The target is a Rieske domain-containing protein from Bacteroidota.

Target sequence: MKRSTAISKIRIFVSFACTVLLMGCEGNYVSSIPNYPVFLDIDLRLAPYNTTLKNNNNSYVLFEEPRMGKELTDRIGYGGVIVYADFEGKYCAFDLACPHEALPSVKVKPNDLGQLVCDSCSSVYDISFGVGHPTKGPSKEGLKRYKTMLQGDLLRVTK

Starting binder sequence: DDNIYKVQLKQIAEGTYIMPITMKDGNVIGIKLMAVEEGGKLKYYLSMYNKRTEEFKYIEISKKEAKEVFKEMMKLYKEYLKRAKKRQ

Folding the sequences together gives this model.
Amino acid sequence: MKRSTAISKIRIFVSFACTVLLMGCEGNYVSSIPNYPVFLDIDLRLAPYNTTLKNNNNSYVLFEEPRMGKELTDRIGYGGVIVYADFEGKYCAFDLACPHEALPSVKVKPNDLGQLVCDSCSSVYDISFGVGHPTKGPSKEGLKRYKTMLQGDLLRVTK
Amino acid sequence: DDNIYKVQLKQIAEGTYIMPITMKDGNVIGIKLMAVEEGGKLKYYLSMYNKRTEEFKYIEISKKEAKEVFKEMMKLYKEYLKRAKKRQ
Repeated sequence: MKRSTAISKIRIFVSFACTVLLMGCEGNYVSSIPNYPVFLDIDLRLAPYNTTLKNNNNSYVLFEEPRMGKELTDRIGYGGVIVYADFEGKYCAFDLACPHEALPSVKVKPNDLGQLVCDSCSSVYDISFGVGHPTKGPSKEGLKRYKTMLQGDLLRVTK
Repeated sequence: DDNIYKVQLKQIAEGTYIMPITMKDGNVIGIKLMAVEEGGKLKYYLSMYNKRTEEFKYIEISKKEAKEVFKEMMKLYKEYLKRAKKRQ
């Protein structure tokens, strides 16, 4: 029987909390956000990313329109894309459309607590760990998440 | 018990702490303790995330529970730091 006092205590605490509140979490798998194309190549060495995203946890950049000079290649999904540097030091990406409202013009907005908030329905989504799960408000569906790949300082976002 | 590779603990606002726990198998367990002012009243929330399963829990907790969660988060972090020093 393997044992670790510190690890065992945290596992017991987490298990207890999950057991008590299992009824509060719903796994909504059906996306209300249409599958529009997503493609962004981001060079973290270049402005503005070198002072916003690069090595800067809890930072983000919003892509609400194709970038100047990249109109032929940029694809920004349904409501636009947020690219977020999470607390693991990894980059993640989400559609900006609120999944509860499901309109490209109703977008979530970041705060400084690692959350995105829909001003229309008051839903709150947590992006701190790169997932975008609903936490408060009427939404039972999380943000639409996009794939990210980092090679050196070149970050690619795709559907 | 001995599956932990790395523990991080960061304060992102007063009363708000985030703790990613990286397991040796590559999984990440995320813990976030929040203190949020709502209508002039301070409320506390605990979030938990399993990266592999994508399971996520978000619960309101009492002030007493928040103090106990923070105490356990600090204990785990301090134990990790001791182990990391020994490995250099």

All structures and binding effects here are model predictions, so experiments might show something different.

## Mutant 1: positions 23 and 32

Met23Leu/Lys32Leu sends predicted affinity sharply down from the starting design, our first reference. The mutant has no reliable docked structure. Binder Met23 has no stable contact, whereas Lys32 forms a salt bridge with target Asp126 and hydrogen bonds to Ser128 and the Leu113 backbone. Leucine can make none of these bonds, so losing the lysine is the likelier cause.

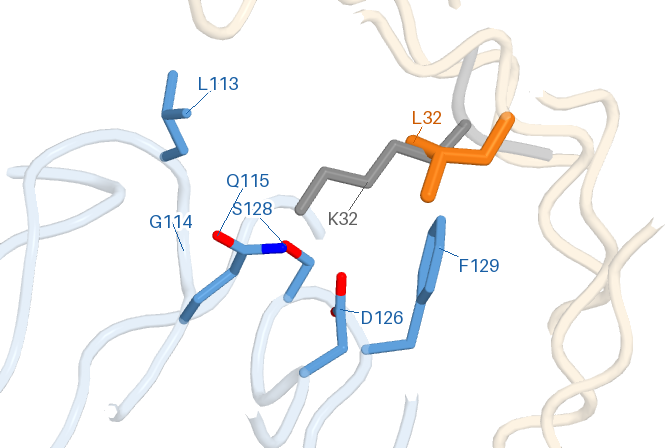
Lys32Leu overlaid on the reference pose near target Leu113, Asp126 and Ser128, with the old side chain gray, the new one orange and target residues blue. These views use one predicted model apiece and draw its polar contacts as dashes; the text counts only contacts that most of the models share.

## Mutant 2: positions 3, 12 and 38

With Asn3Gln/Ile12Ala/Glu38Leu, the binder's predicted hold on the target loosens greatly, and its placement becomes uncertain. Binder Asn3 has no lasting contact, but Ile12 rests against target Phe87 and Leu113, and Glu38 pairs with target Lys136. Shrinking the hydrophobic side chain or removing the charge could each be costly.

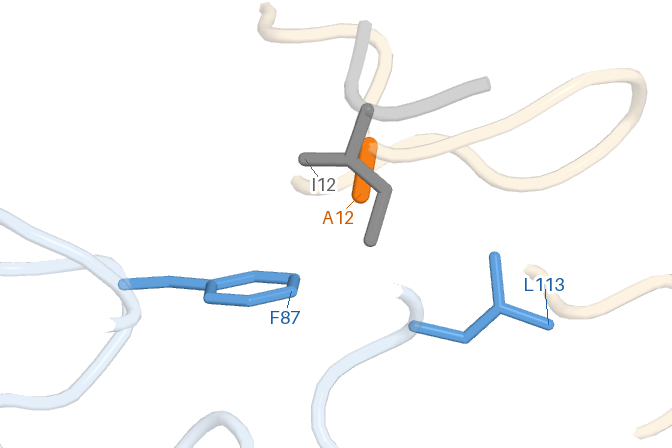
Ile12Ala beside target Phe87 and Leu113.

## Mutant 3: positions 2, 38 and 56

If Asp2Leu/Glu38Ala/Phe56His is made, binding is expected to be far poorer. No convincing complex emerges. The binder again gives up its salt bridge to target Lys136, while a smaller, more polar ring replaces Phe56 against target His133 and Thr135. Either seems more important than binder Asp2, which makes no consistent contact.

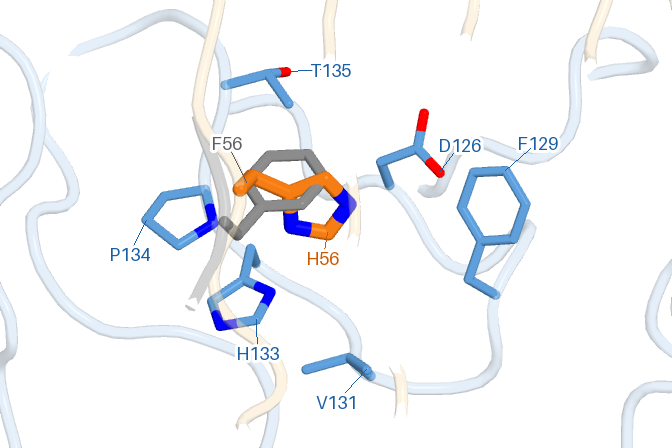
Phe56His overlaid on the reference pose near target His133 and Thr135.

## Mutant 4: positions 32, 49 and 76

Lys32Gln/Tyr49Gln/Leu76Met is predicted to bind much more loosely than the reference, with no dependable pose. Glutamine cannot reproduce binder Lys32's salt bridge or the aromatic face that Tyr49 presents to target Phe129, Val131 and His133. Replacing binder Leu76, which meets target Ile10, is chemically milder.

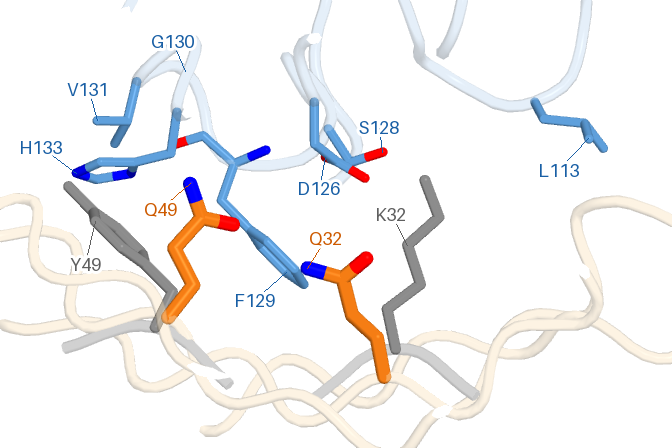
Lys32Gln and Tyr49Gln overlaid on the reference pose near target Asp126, Ser128, Phe129 and His133.

## Mutant 5: positions 20 and 54

For Pro20Trp/Glu54Ile, predicted affinity is flat. Binder Trp20 extends proline's contact with target Phe129 to Phe87 and Glu88. Meanwhile, Ile54 loses glutamate's salt bridge to target Arg145 and its backbone hydrogen bond to His133. Gains and losses may cancel, and the reference stays.

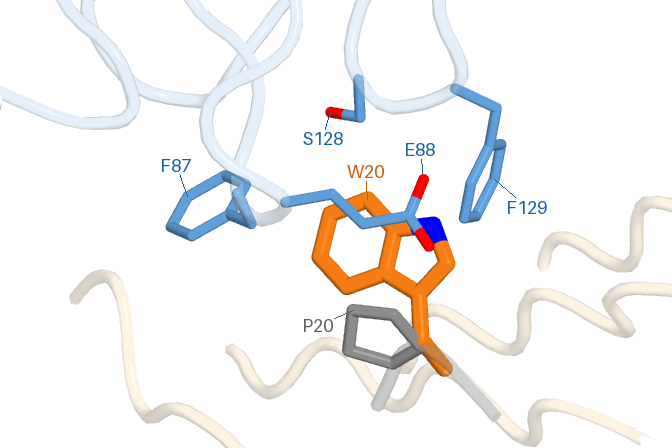
Pro20Trp beside target Phe87, Glu88 and Phe129.

## Mutant 6: positions 1, 28 and 59

With Asp1Tyr/Val28Asn/Ile59Ser, the modelled hold is essentially unchanged. Binder Tyr1 reaches target Val14, Asn28 loses valine's contact with target Glu88, and Ser59 only grazes target Lys9. The binder shifts, gaining contacts with target Cys18 but losing salt bridges to Glu88 and Arg145, apparently an even trade. The starting design remains the reference.

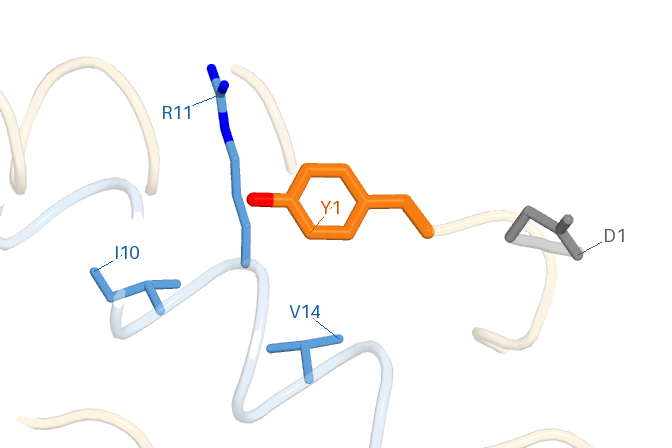
Asp1Tyr near target Arg11 and Val14, with the old binder overlaid on the new pose.

## Mutant 7: positions 1, 10 and 32

If Asp1Ser/Lys10Asn/Lys32Ser is made, predicted binding is much weaker, and the binder finds no settled position. Its Asp1 and Lys10 only brush the target in the reference, which points to Lys32. Serine is short and uncharged, a poor stand-in opposite target Asp126.

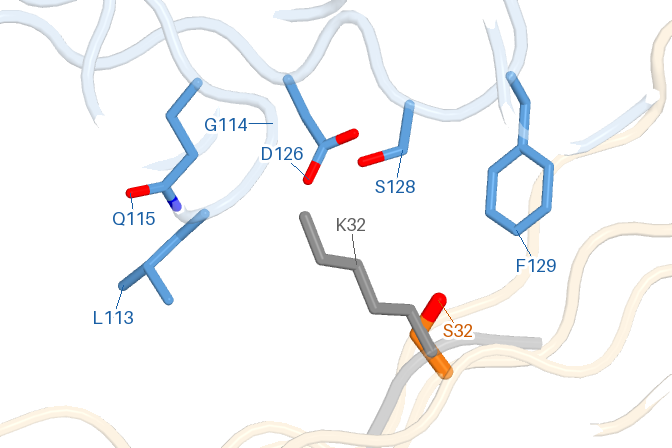
Lys32Ser overlaid on the reference pose near target Leu113, Asp126 and Ser128.

## Mutant 8: positions 29, 49 and 69

Ile29Leu/Tyr49Phe/Val69Ala is predicted to bind more tightly and becomes the reference. Binder Phe49 keeps tyrosine's contacts with target Phe129, Val131 and His133, and shedding the hydroxyl may suit this largely nonpolar patch. Binder Leu29 and Ala69 make little or no contact. The pose also shifts, so that binder Lys6 and Gln8 engage target Glu88 in place of Val28 and Lys51. No single substitution can take the credit.

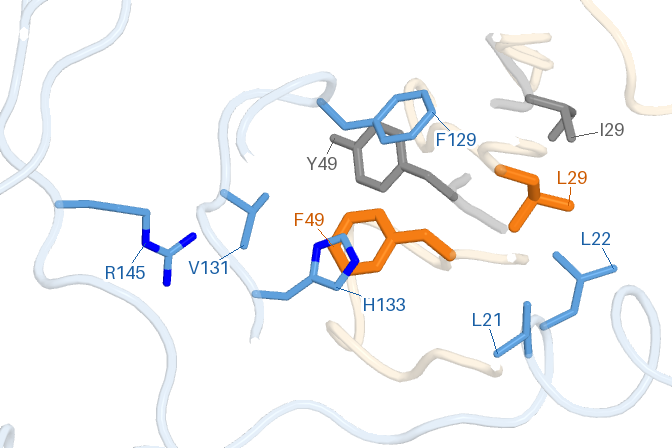
Tyr49Phe and Ile29Leu with target Leu21, Phe129, Val131 and His133.

## Mutant 9: positions 20 and 55

Pro20Asn/Glu55Lys sends predicted affinity sharply up, and both substitutions enter the reference. Where proline lay against target Phe87 and Phe129, binder Asn20 touches Phe87 and hydrogen-bonds to Glu88. Binder Glu55 only skimmed the target, but Lys55 lies along target Leu22 and Gly24 and hydrogen-bonds to the Leu22 backbone. Both new side chains can donate hydrogen bonds, which plausibly helps. The pose moves again, bringing binder Leu29 onto target Cys18.

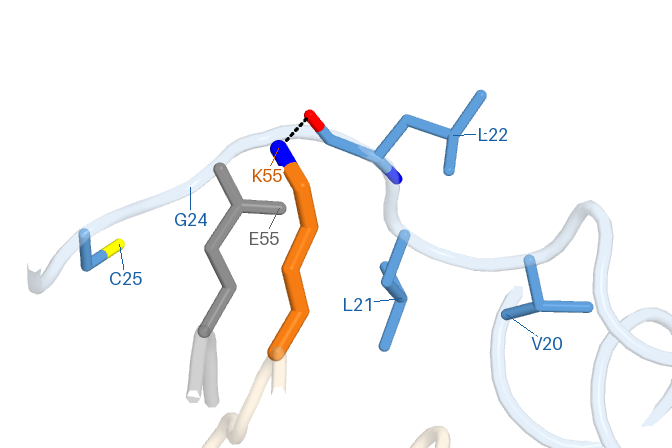
Glu55Lys beside target Leu21, Leu22 and Gly24.

## Mutant 10: positions 16 and 49

With Thr16Ala/Phe49Tyr, the predicted hold loosens. Binder position 16 remains at the fringe of target Leu113, and Tyr49 meets the same target residues as phenylalanine, so the contacts do not explain the drop. Together with mutant 8, this suggests a preference for phenylalanine, though neither mutant tests it alone.

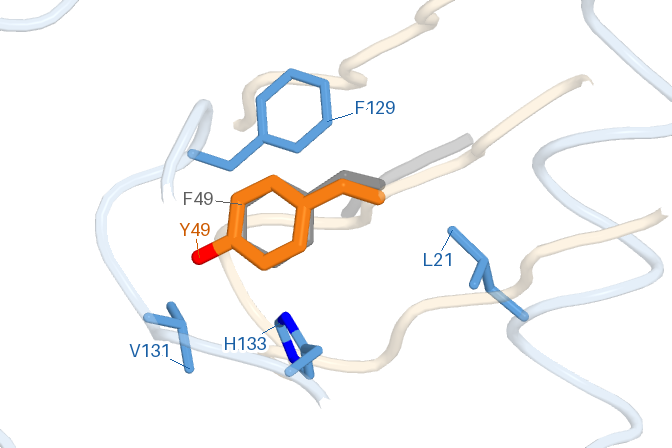
Phe49Tyr beside target Phe129, Val131 and His133.

## Mutant 11: positions 27, 29 and 57

If Asn27Gln/Leu29Lys/Lys57Pro is made, binding is expected to be far poorer, and the docking is unreliable. Binder Asn27 and Lys57 have only glancing contacts. However, Lys29 puts a charge where leucine met target Cys18, and proline may distort the binder strand carrying Lys55 and Phe56.

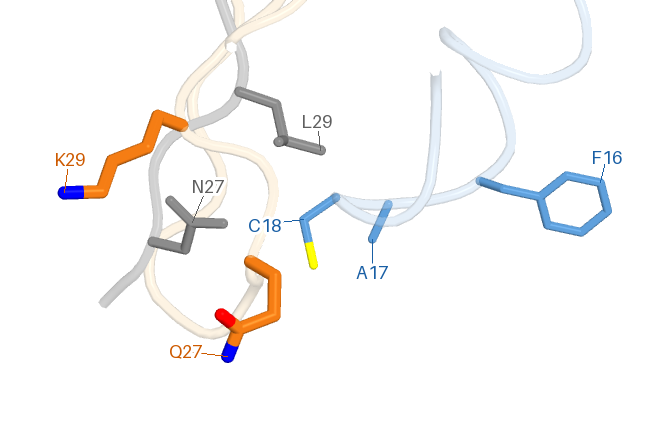
Leu29Lys and Asn27Gln overlaid on the reference pose near target Ala17 and Cys18.

## Mutant 12: positions 46, 56 and 57

Leu46His/Phe56Gly/Lys57Ile is modelled as a much looser binder than the reference. Glycine forfeits binder Phe56's contacts with target Asp126, Phe129, His133 and Thr135, probably the main loss. As the pose shifts, binder His46 meets target Phe13 instead of Ile10, while position 57 stays marginal.

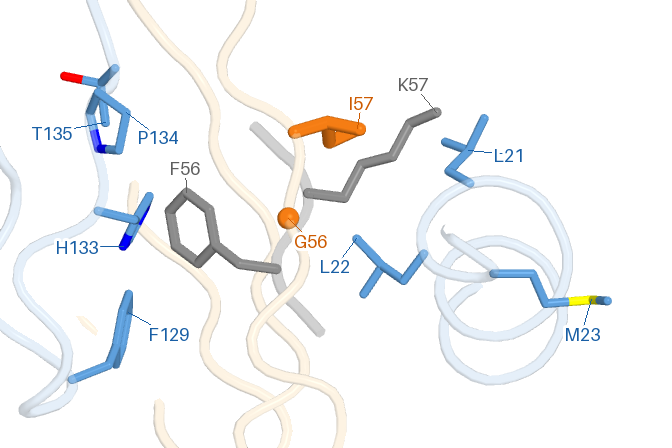
Phe56Gly and Lys57Ile near target Leu21, Phe129, His133 and Thr135.

## Mutant 13: positions 12, 20 and 57

For Ile12Glu/Asn20Phe/Lys57Gln, predicted affinity falls steeply. Binder Glu12 loses isoleucine's close fit with target Leu113 and brings a charge near target Asp112. Binder Phe20 reaches target Phe129 but cannot hydrogen-bond to Glu88, and Gln57 remains peripheral. The first two changes may both contribute.

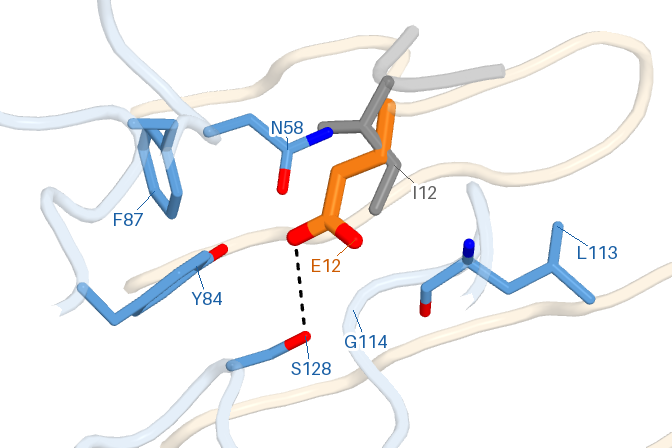
Ile12Glu near target Phe87 and Leu113.

## Mutant 14: positions 54 and 57

With Glu54Leu/Lys57Asp, the predicted hold loosens greatly, leaving no trustworthy pose. Leucine cannot keep binder Glu54's salt bridge to target Arg145. Yet mutants 5 and 6 lose that bridge without a net penalty, so it may matter more in the present pose, or reversing the charge at binder position 57 may be harmful.

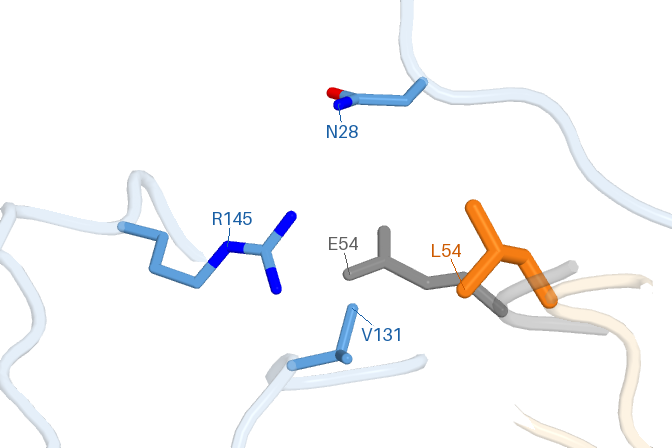
Glu54Leu overlaid on the reference pose near target Val131 and Arg145.

## Mutant 15: positions 20, 36 and 48

If Asn20Met/Val36Ile/Met48Leu is made, binding is predicted to be poorer. Binder Met20 trades the hydrogen bond to target Glu88 for contact with Phe129. Binder Ile36 gains contact with target Leu113 as Met34 loses it, and Leu48 keeps target Leu21 but swaps Phe13 for Ala17. These nonpolar exchanges apparently do not offset the lost hydrogen bonds, which include binder Glu54's to target His133.

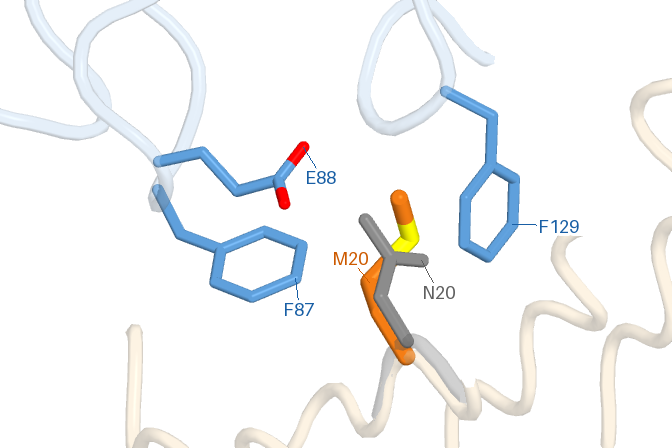
Asn20Met beside target Phe87, Glu88 and Phe129.

## Mutant 16: positions 29 and 50

Leu29Trp/Asn50Trp is predicted to be on par with the reference and is not carried forward. Binder Trp29 contacts target Val14 instead of Cys18, while Trp50 exchanges a hydrogen bond to the target's Cys18 backbone for contact with Leu21. This hydrophobic stretch seems to accept large rings without rewarding them.

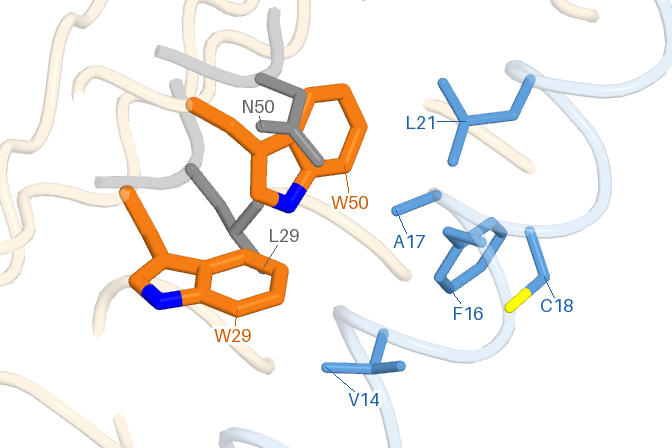
Leu29Trp and Asn50Trp near target Val14, Cys18 and Leu21.

## Mutant 17: positions 12, 34 and 56

For Ile12Leu/Met34Phe/Phe56Tyr, predicted affinity is sharply down. Binder positions 12 and 34 both lose their close contact with target Leu113. Binder Tyr56 gains a hydrogen bond to the target's Pro134 backbone but leaves Asp126, Phe129 and Thr135. Even these conservative substitutions seem to disturb the fit when combined.

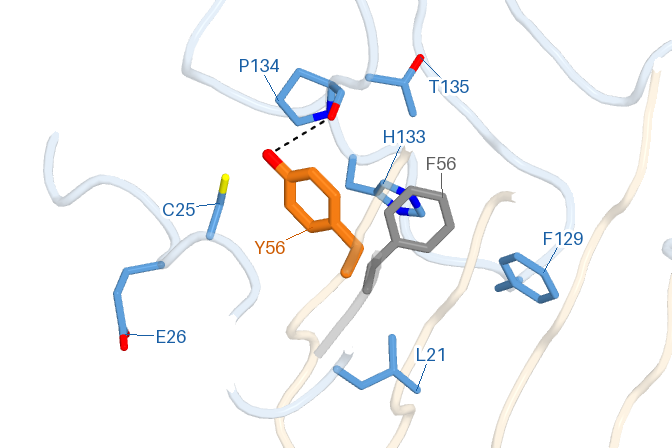
Phe56Tyr near target Phe129, His133, Pro134 and Thr135.

## What the target wants

The best design is mutant 9, which carries Pro20Asn/Ile29Leu/Tyr49Phe/Glu55Lys/Val69Ala. It has a confidently modelled interface and is predicted to bind far better than the start.

Final binder sequence: DDNIYKVQLKQIAEGTYIMNITMKDGNVLGIKLMAVEEGGKLKYYLSMFNKRTEKFKYIEISKKEAKEAFKEMMKLYKEYLKRAKKRQ

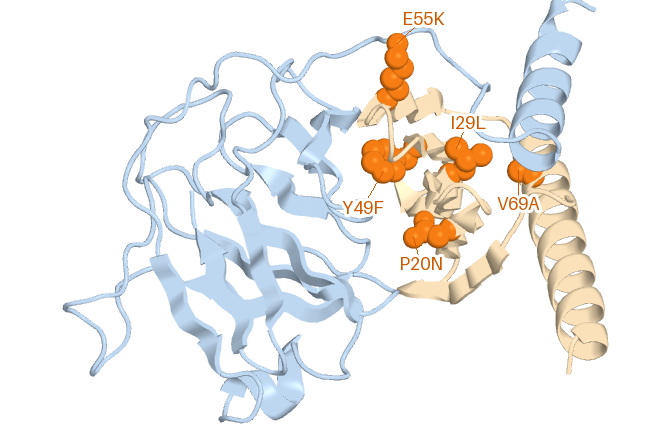
The final complex, with the target pale blue, the binder pale orange and side chains that differ from the start as orange spheres.

Since every mutant combines substitutions, preferences at single positions are inferences. The predictions favor a binder with phenylalanines at 49 and 56 over target Phe129 and His133, Ile12 and Met34 against target Leu113, and a nonpolar residue at 29 facing target Val14 and Cys18.

They also favor well-placed polar groups: binder Lys32 at target Asp126 and Ser128, Glu38 at target Lys136, Asn20 at target Glu88, and Lys55 at the target's Leu22 backbone. Binder Glu54, opposite target Arg145, appears worth keeping in the final pose.

The predictions argue against removing the binder's charges at 32 or 38, adding charges at 12 or 29, shrinking Phe56, or trading Asn20 for a hydrophobic residue. Binder Lys57 also deserves caution: despite its slight contact, every mutant that replaces it is predicted to bind far worse.